# A minibinder against an ACT domain, read through its interface

The target is an ACT domain protein from Eubacteriales; ACT domains are small folds that often regulate metabolic enzymes by sensing amino acids. The binder is a 72-residue minibinder. Every structure here is a model and every verdict on binding is computed, not measured at the bench.

Target sequence: MFIKQLSVFLENKRGRLVEITELIAQAGIDLRAVSLADTSDFGILRVIVDKPDEAEKVLRAAGHTVALTDVIAVGLKDDPGQFSKAIKVLAENNIQVEYMYAFTGNHQGTAYVIMKLDDLDAGIKALNQSGATILTTDDVYNM

Starting binder sequence: GYARLTPYGTLIVVFRDENGNPIEITLPVGFGSEEKRKRLFSIDRGIIEAFKDLDPELYEEAIKLLEELEKQ

Here is the predicted structure of the unmutated complex.
């Protein structure tokens, strides 16, 4: 259920973003989701790829600072309010959603959202009991 | 909550859940084809929509900013 996000810390330069995406592409690694956020001094590039351990090695070998973070992919259903219900269920169970961003991989007709939770095990349990859809690791890595 | 543009041109929206805890939504600029970019913005609208009842004013601001970003 846990999928690995790469967090790459960037000095505030657009050229470094292109360098990172090109390194991933040259290694034959497929990009599933991208988010570019910041702190006060640095950009944080968050990516989901099909081969996270290989991407980590490639980026570190090129001199980048990389961390791996566990996240989940939660479905956006066509049923009105189901995603809102998922967020409410997490709050009712005192599970904090730290951040979220779009998952660009397409599993026929269903959109997904990457979520970082403070307690992934409890969050997955609460979401499953509420009927929310969560991508498996096989779904993410073998698309 | 609040919304802002980063120096990288991404949109960050911070809603608060029912417990008052911040949730950061990062709405990245798309990559790849124009079709993929349109799909990404459609997903981003769906994410923001989930917070409409919780904070309608921030929802309207976030949708406006997202639409402005999509035009670029």
């Amino acid at each position: 259920m846990f999928i690995k996000q790469l967090s790459v810390f960037l000095e505030n330069k657009r050229g470094r973003l292109v360098e990172i995406t090109e390194l991933i592409a040259q290694a034959g690694i497929d990009l599933r989701a991208v988010s570019l956020a910041d702190t006060s001094d640095f950009g944080i590039l968050r990516v989901i790829v099909d081969k996270p351990d290989e991407a980590e090695k490639v980026l570190r070998a090129a001199g980048h600072t990389v961390a791996l973070t566990d996240v989940i992919a939660v479905g956006l259903k066509d049923d009105p309010g189901q995603f809102s219900k998922a967020i409410k269920v997490l709050a009712e169970n005192n599970i904090q959603v730290e951040y979220m961003y779009a998952f660009t991989g397409n599993h026929q007709g269903t959109a997904y959202v990457i979520m970082k939770l403070d307690d992934l095990d409890a969050g997955i349990k609460a979401l499953n009991q509420s009927g929310a859809t969560i991508l498996t690791t096989d779904d993410v890595y073998n698309m | 909550g609040y919304a802002r543009l980063t120096p990288y041109g991404t949109l960050i929206v911070v809603f608060r859940d029912e417990n008052g805890n911040p949730i950061e939504i990062t709405l990245p600029v798309g990559f790849g084809s124009e079709e993929k970019r349109k799909r990404l913005f459609s997903i981003d609208r769906g994410i923001i929509e989930a917070f409409k009842d919780l904070d309608p004013e921030l929802y309207e601001e976030a949708i406006k900013l997202l639409e402005e970003l999509e035009k670029q």

The site combines two target strands, around Val34 to Arg46 and Glu98 to Phe103, with a helical patch containing Pro80, Phe83, Ser84 and Ile87. Much of it is greasy, but charged residues sit around it: Asp38, Arg46 and Glu92.

In the starting model, the binder's third strand lies along the target's Glu98–Met100 stretch, with backbone hydrogen bonds from Glu24 and Thr26. Binder Glu24 also forms a salt bridge with target Arg46, and binder Arg4 forms one with target Asp38. The binder's first helix places Ile43, Ile47, Ala50 and Phe51 over the greasy surface. This design is the first reference.

## The paired strands and the Asp38 corner

The first round combines Pro22Glu/Thr26Ser/Gly32Ser. If these substitutions are made, the binder is predicted to bind the target far worse. Residue 22, on the third strand, only grazes target Gln96, Val97 and Glu98 before and after. Ser26 gains a hydrogen bond to target Ser35 but gives up Thr26's packing on Ala37. Residue 32 has no steady contact either way. The whole pose shifts, and binder Thr6 and Thr10 lose their contacts. One likely factor is the new negative charge of Glu22 beside target Glu98. The reference stays.

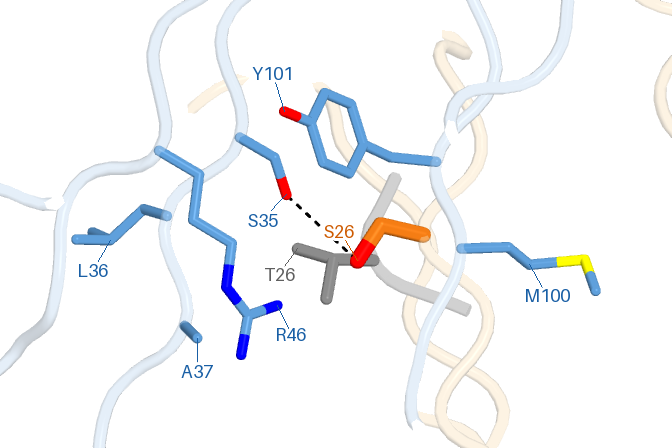
Close-up of Thr26Ser, with the old side chain in gray, the new one in orange and target residues, including Ser35, Ala37 and Met100, in blue. Each close-up shows one of several predicted models, with close polar atoms joined by dashes; a bond that most other predictions lack is treated as absent in the text.

The next round tests Thr26Ser/Asp44His/Glu61Lys. Following these substitutions, the binder is predicted to bind the target less tightly, a plain loss. Ser26 again bonds to target Ser35 and keeps its backbone link to Met100. On the first helix, His44 gains packing on target Ala102 and a hydrogen bond to its backbone, where Asp44 made only slight contact. Residue 61 touches nothing steadily. Binder Thr10 loses its hold on Leu36, yet Val29 gains contacts with Val34, so the contacts alone do not explain the result. The reference is unchanged.

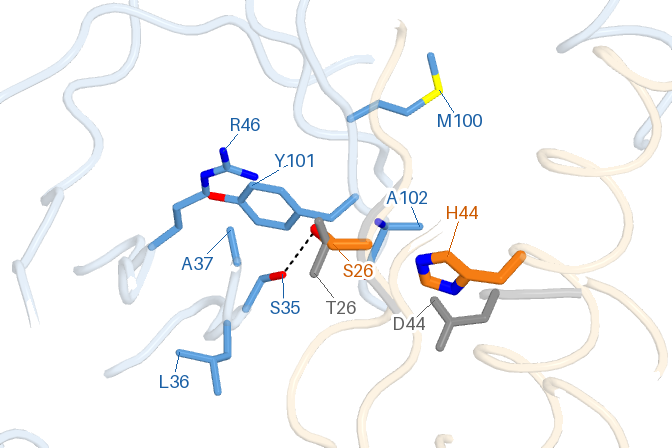
Close-up of Thr26Ser and Asp44His, with target residues including Ser35, Met100 and Ala102.

It is Thr10Leu/Arg39Tyr/Gly46Phe whose consequences for binding are reported here: in the prediction, binding worsens by a large margin. Leu10, on the second strand, loses Thr10's hydrogen bond to the backbone of target Leu36 and merely grazes the strand. Tyr39 keeps a bond to the backbone of Gly105 but loses the one to Thr104. Phe46 packs on target Leu76, Asp78, Asp79 and Pro80, and the pose moves. Replacing glycine with so bulky a ring may help force that shift. None of the three is carried forward.

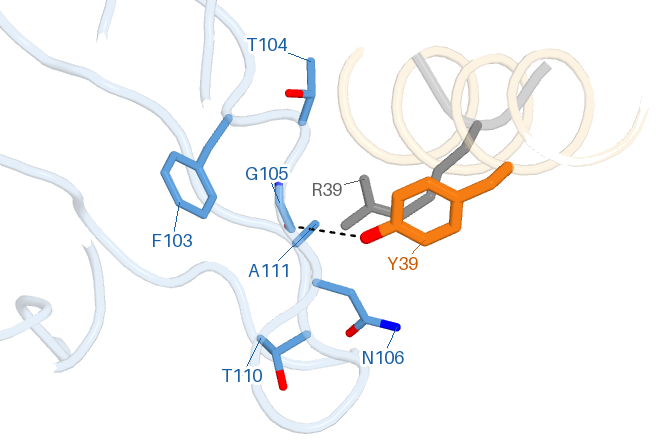
Close-up of Arg39Tyr, with target residues including Thr104 and Gly105.

According to the prediction, Arg4Phe/Ile23Phe/Thr26Tyr makes the binder much worse at holding the target. On the first strand, Phe4 has no steady partner where Arg4 paired with target Asp38. Phe23 keeps Val97 and adds Met100, while Tyr26 packs on Leu36, Ala37 and Tyr99. Elsewhere, binder Glu24 loses its salt bridge to Arg46. An uncharged ring at position 4 cannot answer Asp38's charge, which probably contributes. The reference stands.

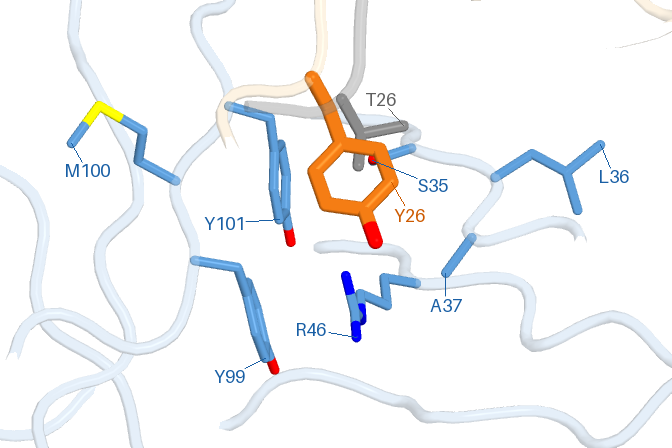
Close-up of Thr26Tyr, with target residues including Leu36, Ala37 and Tyr99.

## The loops and the helix face

The Tyr8Phe/Glu18Asp/Ala50Leu variant, set against the reference, is a far weaker binder of the target in the prediction. In the reference, Tyr8 packs on target Leu36 and Gly43, Glu18 lies between Lys88 and Glu92, and Ala50 sits snugly against Phe83 and Ser84. The variant's placement is too uncertain to read new contacts. Leucine may simply be too large for the space Ala50 occupies, though the round cannot isolate it. The earlier residues are kept.

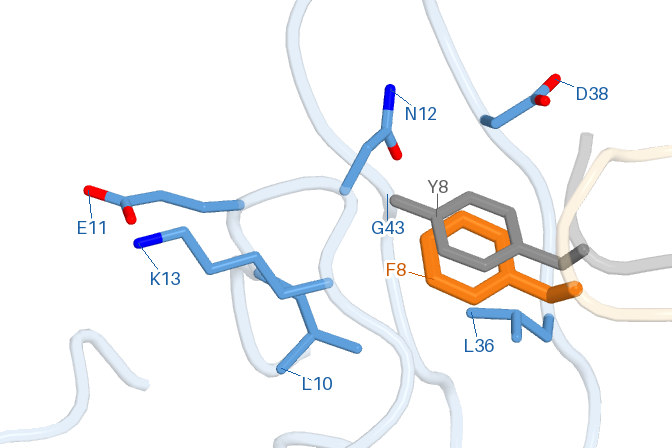
Close-up of Tyr8Phe, with target residues including Leu36, Asp38 and Gly43.

If Arg4Glu/Thr10Val/Thr26Ala is made, the binder is predicted to bind the target far worse. The reference has Arg4 paired with target Asp38, Thr10 bonded to the backbone of Leu36, and Thr26 packed on Ser35 and Ala37. No reliable arrangement emerges for the variant, so its contacts remain unknown. Glu4 would bring a negative charge toward Asp38, a plausible source of repulsion. The reference is retained.

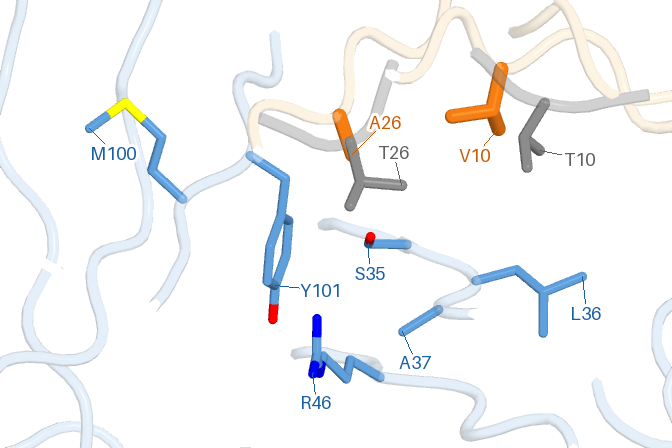
Close-up of Thr26Ala and Thr10Val, with target residues including Ser35, Leu36 and Ala37.

Following Arg4Ser/Pro7Val/Asn19Gly, the binder is predicted to bind the target much less tightly. Ser4 makes no steady contact, so the salt bridge to Asp38 is gone. Val7, in a loop, trades a slight touch on Asp38 for one on Arg14. Gly19 has no side chain to replace Asn19's hydrogen bond to the backbone of target Ala91. Losing these two polar ties is a reasonable explanation, with their shares unresolved. All three substitutions are dropped.

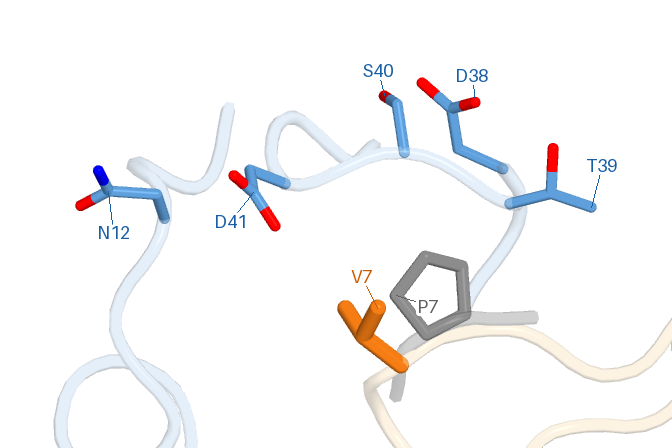
Close-up of Pro7Val, with target residues including Asn12 and Asp38.

It is Tyr8His/Thr26Ser/Ile47Val whose consequences for binding are reported here: binding plainly worsens in the prediction. His8 keeps Leu36 but loses Gly43. Ser26 makes its bond to target Ser35. On the first helix, Val47 leaves Met100, Ala102 and Val113 and packs on Phe83 instead. Valine's shorter side chain probably covers less of that greasy patch. The reference remains in place.

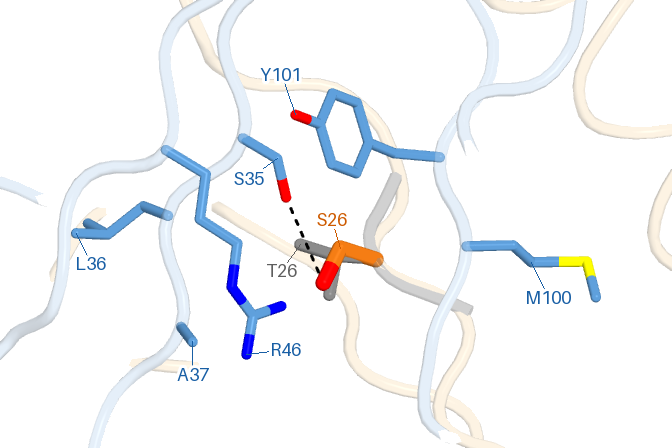
Close-up of Thr26Ser, with target residues including Ser35, Ala37 and Met100.

According to the prediction, Glu18Lys/Glu24Gln/Phe51Val makes the binder far worse at holding the target. In the reference, Glu24 pairs with target Arg46 and Phe51 packs on Ile87 and Met100. The variant settles into no dependable pose. Gln24 is neutral, so it cannot form a salt bridge with Arg46; that is a likely contributor, alongside two other untested shares. Nothing is carried forward.

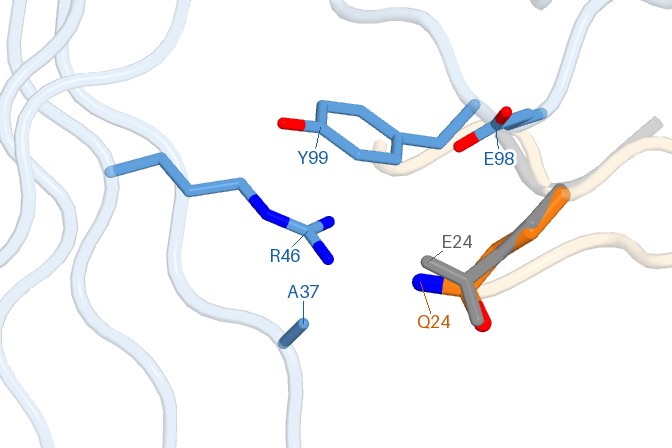
Close-up of Glu24Gln, with target residues Ala37, Arg46, Glu98 and Tyr99.

The Thr26Ser/Ser42Ala/Ile47Lys variant, set against the reference, is a far weaker binder of the target in the prediction. Residue 42 had no steady contact to lose. Ile47 had packed on target Met100, Ala102 and Val113, but the variant's own contacts cannot be trusted. Lysine would bring a positive charge to that greasy patch, which probably costs binding. The reference is kept.

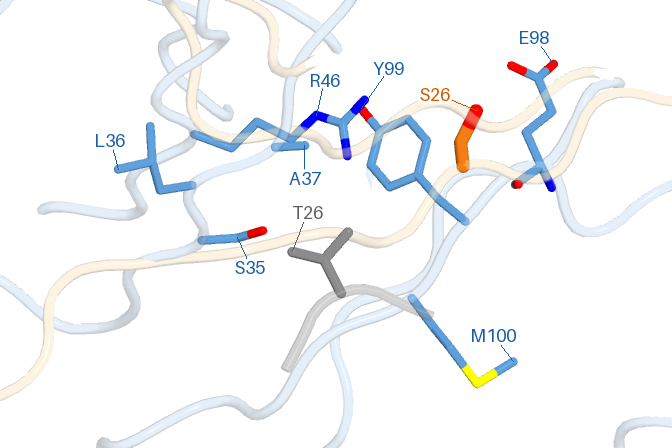
Close-up of Thr26Ser, laid onto the earlier design's pose, with target residues including Ser35, Arg46 and Met100.

## The Ala91 edge and the Phe83 patch

If Glu18Ile/Gly46Asn/Ile47Met is made, the binder is predicted to bind the target better. Ile18 packs on target Ala91, where Glu18 had touched Lys88 and sat close to the like-charged Glu92. Asn46 makes slight contact with Leu76 and Phe83. Met47 keeps Met100 and Val113 and adds Phe83 and Tyr101. Removing a negative charge near Glu92 may help, but the three substitutions are not separated. Together they become the new reference.

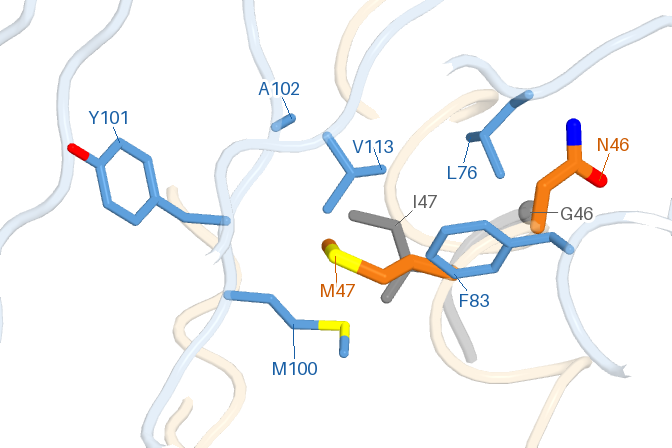
Close-up of Ile47Met and Gly46Asn, with target residues including Phe83, Met100 and Val113.

Following Thr26Ser/Ile43Val/Phe51His, the binder is predicted to bind the target much less tightly. Ser26 swaps packing on Ala37 for a bond to Ser35. Val43 keeps Ala102 but exchanges Ala111 for Leu76. His51 still packs on target Ile87 and Met100, but its ring is more polar than phenylalanine's, a possible mismatch with these greasy neighbours. The reference holds its place.

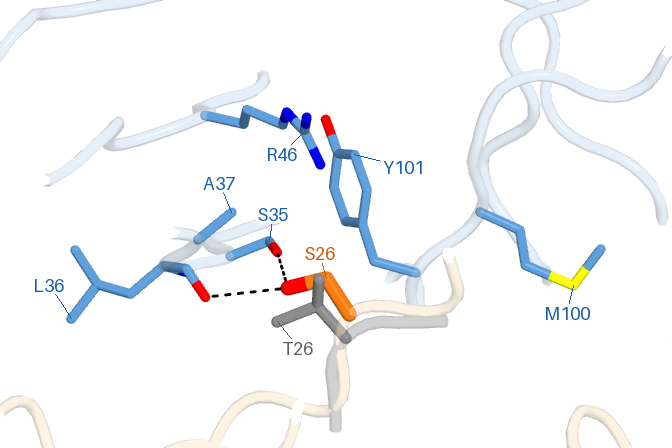
Close-up of Thr26Ser, with target residues including Ser35, Ala37 and Met100.

## The strand end near Val34 and Leu36

It is Ile23Val/Val29Ile/Lys64Arg whose consequences for binding are reported here: binding improves in the prediction. Val23 still packs on target Val97. Ile29, just past the third strand, packs on Leu36, which Val29 did not steadily reach. Residue 64 stays positive and away from the target. The larger greasy side chain at 29 may contribute, though no variant isolates it. All three substitutions enter the reference.

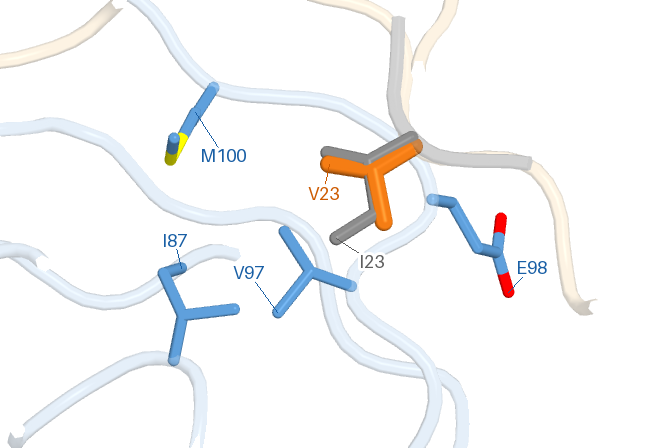
Close-up of Ile23Val, with target residues including Val97 and Met100.

According to the prediction, Thr26Ser/Pro28Phe/Asp44Phe makes the binder better at holding the target. Ser26 exchanges packing on Ala37 for a hydrogen bond to Ser35. Phe28 packs on target Leu17 and Val34, where Pro28 had no steady contact. Phe44 has none. Binder Arg4 also gains a bond to the backbone of Asp38, while Tyr8, Thr10 and Ile12 each lose a contact. Phe28's added greasy surface is a plausible benefit, but the credit remains shared. The trio is carried forward.

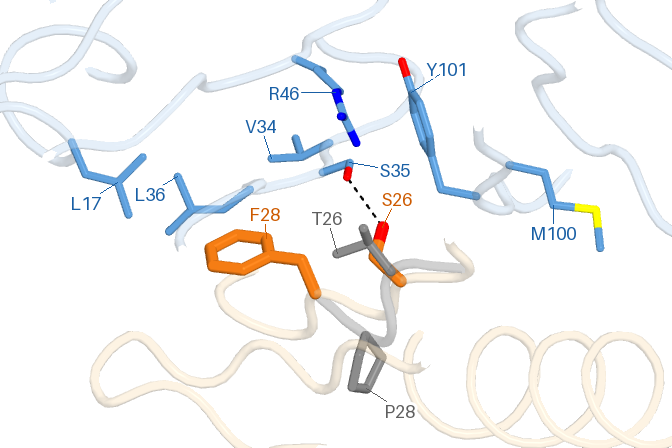
Close-up of Thr26Ser and Pro28Phe, with target residues including Leu17, Val34 and Ser35.

The Tyr2Thr/Tyr8Asp/Met47Tyr variant, set against the reference, is a far weaker binder of the target in the prediction. Residue 2 has no steady contact in either design. Tyr8 had bonded to target Asn12 and packed on Arg14, Leu36 and Asp38; Asp8 retains only Leu36. Tyr47 keeps Phe83 and gains Ala111 but loses Met100 and Val113. Losing the aromatic surface at position 8 probably hurts. The reference is unchanged.

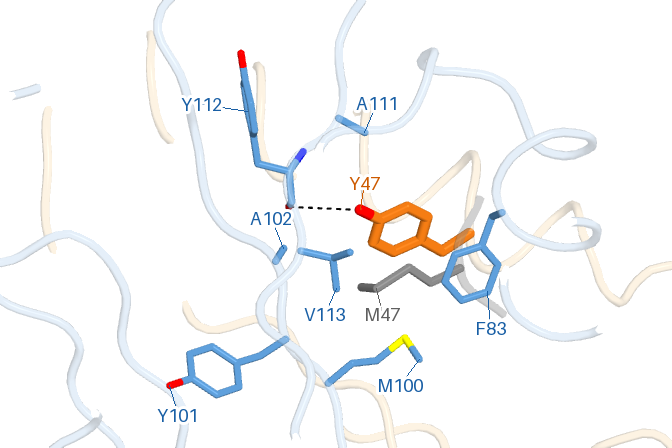
Close-up of Met47Tyr, with target residues including Phe83, Met100 and Val113.

If Ile25Met/Lys36Glu/Ala50Gly is made, the binder is predicted to bind the target about equally well. Met25 still packs on target Met100, and Glu36 only brushes Thr104, as Lys36 did. Gly50 loses Ala50's packing on Phe83 and Ser84, but its backbone bonds to Ser84. Contacts gained and lost elsewhere may roughly cancel. With no clear gain, the reference is kept.

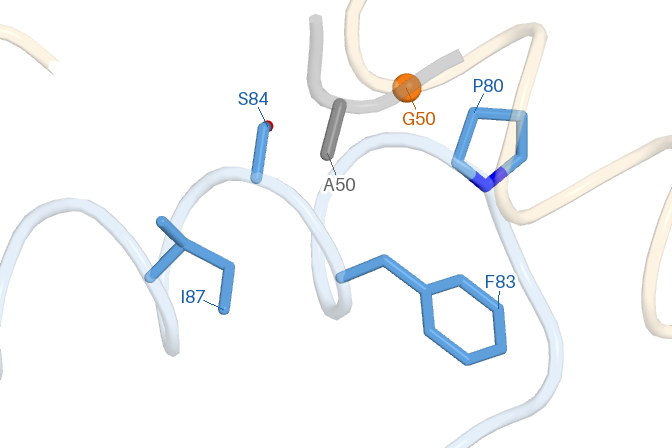
Close-up of Ala50Gly, with target residues Pro80, Phe83, Ser84 and Ile87.

## The resulting interface

The best design overall is the reference set by Thr26Ser/Pro28Phe/Asp44Phe, which also carries the substitutions at 18, 23, 29, 46, 47 and 64. It is predicted to bind far better than the starting design, and its modelled interface is confident.

Final binder sequence: GYARLTPYGTLIVVFRDINGNPVEISLFIGFGSEEKRKRLFSIFRNMIEAFKDLDPELYEEAIRLLEELEKQ

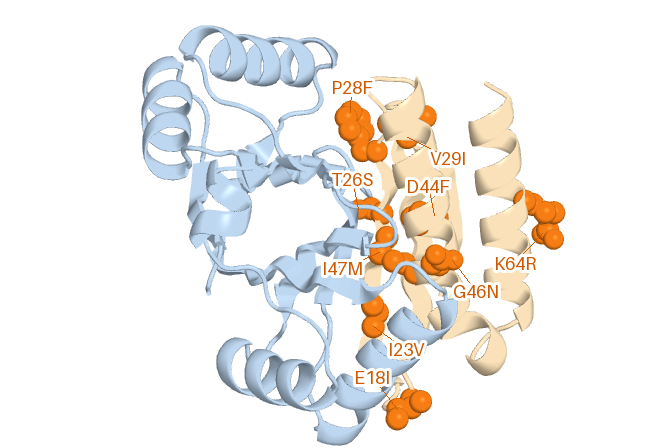
The whole final complex, with the target in pale blue, the binder in pale orange and the side chains that differ from the start as orange spheres.

## What this target wants from a binder

The predictions favor a third strand that pairs with target Glu98 and Met100 through its backbone, with Glu24 facing Arg46. They favor keeping Arg4 near Asp38: neutral and negative replacements all appear in losing combinations. Tyr8 and Asn19 also look worth keeping, though neither was tested alone.

Greasy side chains suit positions 23 and 29, and an aromatic one suits 28, beside Leu17 and Val34. On the helix, Met47 suits the patch around Phe83, Met100 and Val113 in the favored combination, whereas valine, lysine and tyrosine appear in losing ones. Position 50 seems to want a small residue, and Phe51 is best left aromatic and greasy. At 18, isoleucine accompanies a gain, while aspartate and lysine accompany losses.

Serine at 26 is ambiguous: it repeatedly bonds to Ser35, yet appears in both losing and winning combinations. The predictions advise against charge in the greasy patch, negative charge near Asp38, and bulk at 46 or 50. Because substitutions were always made in threes, these remain preferences rather than proven rules.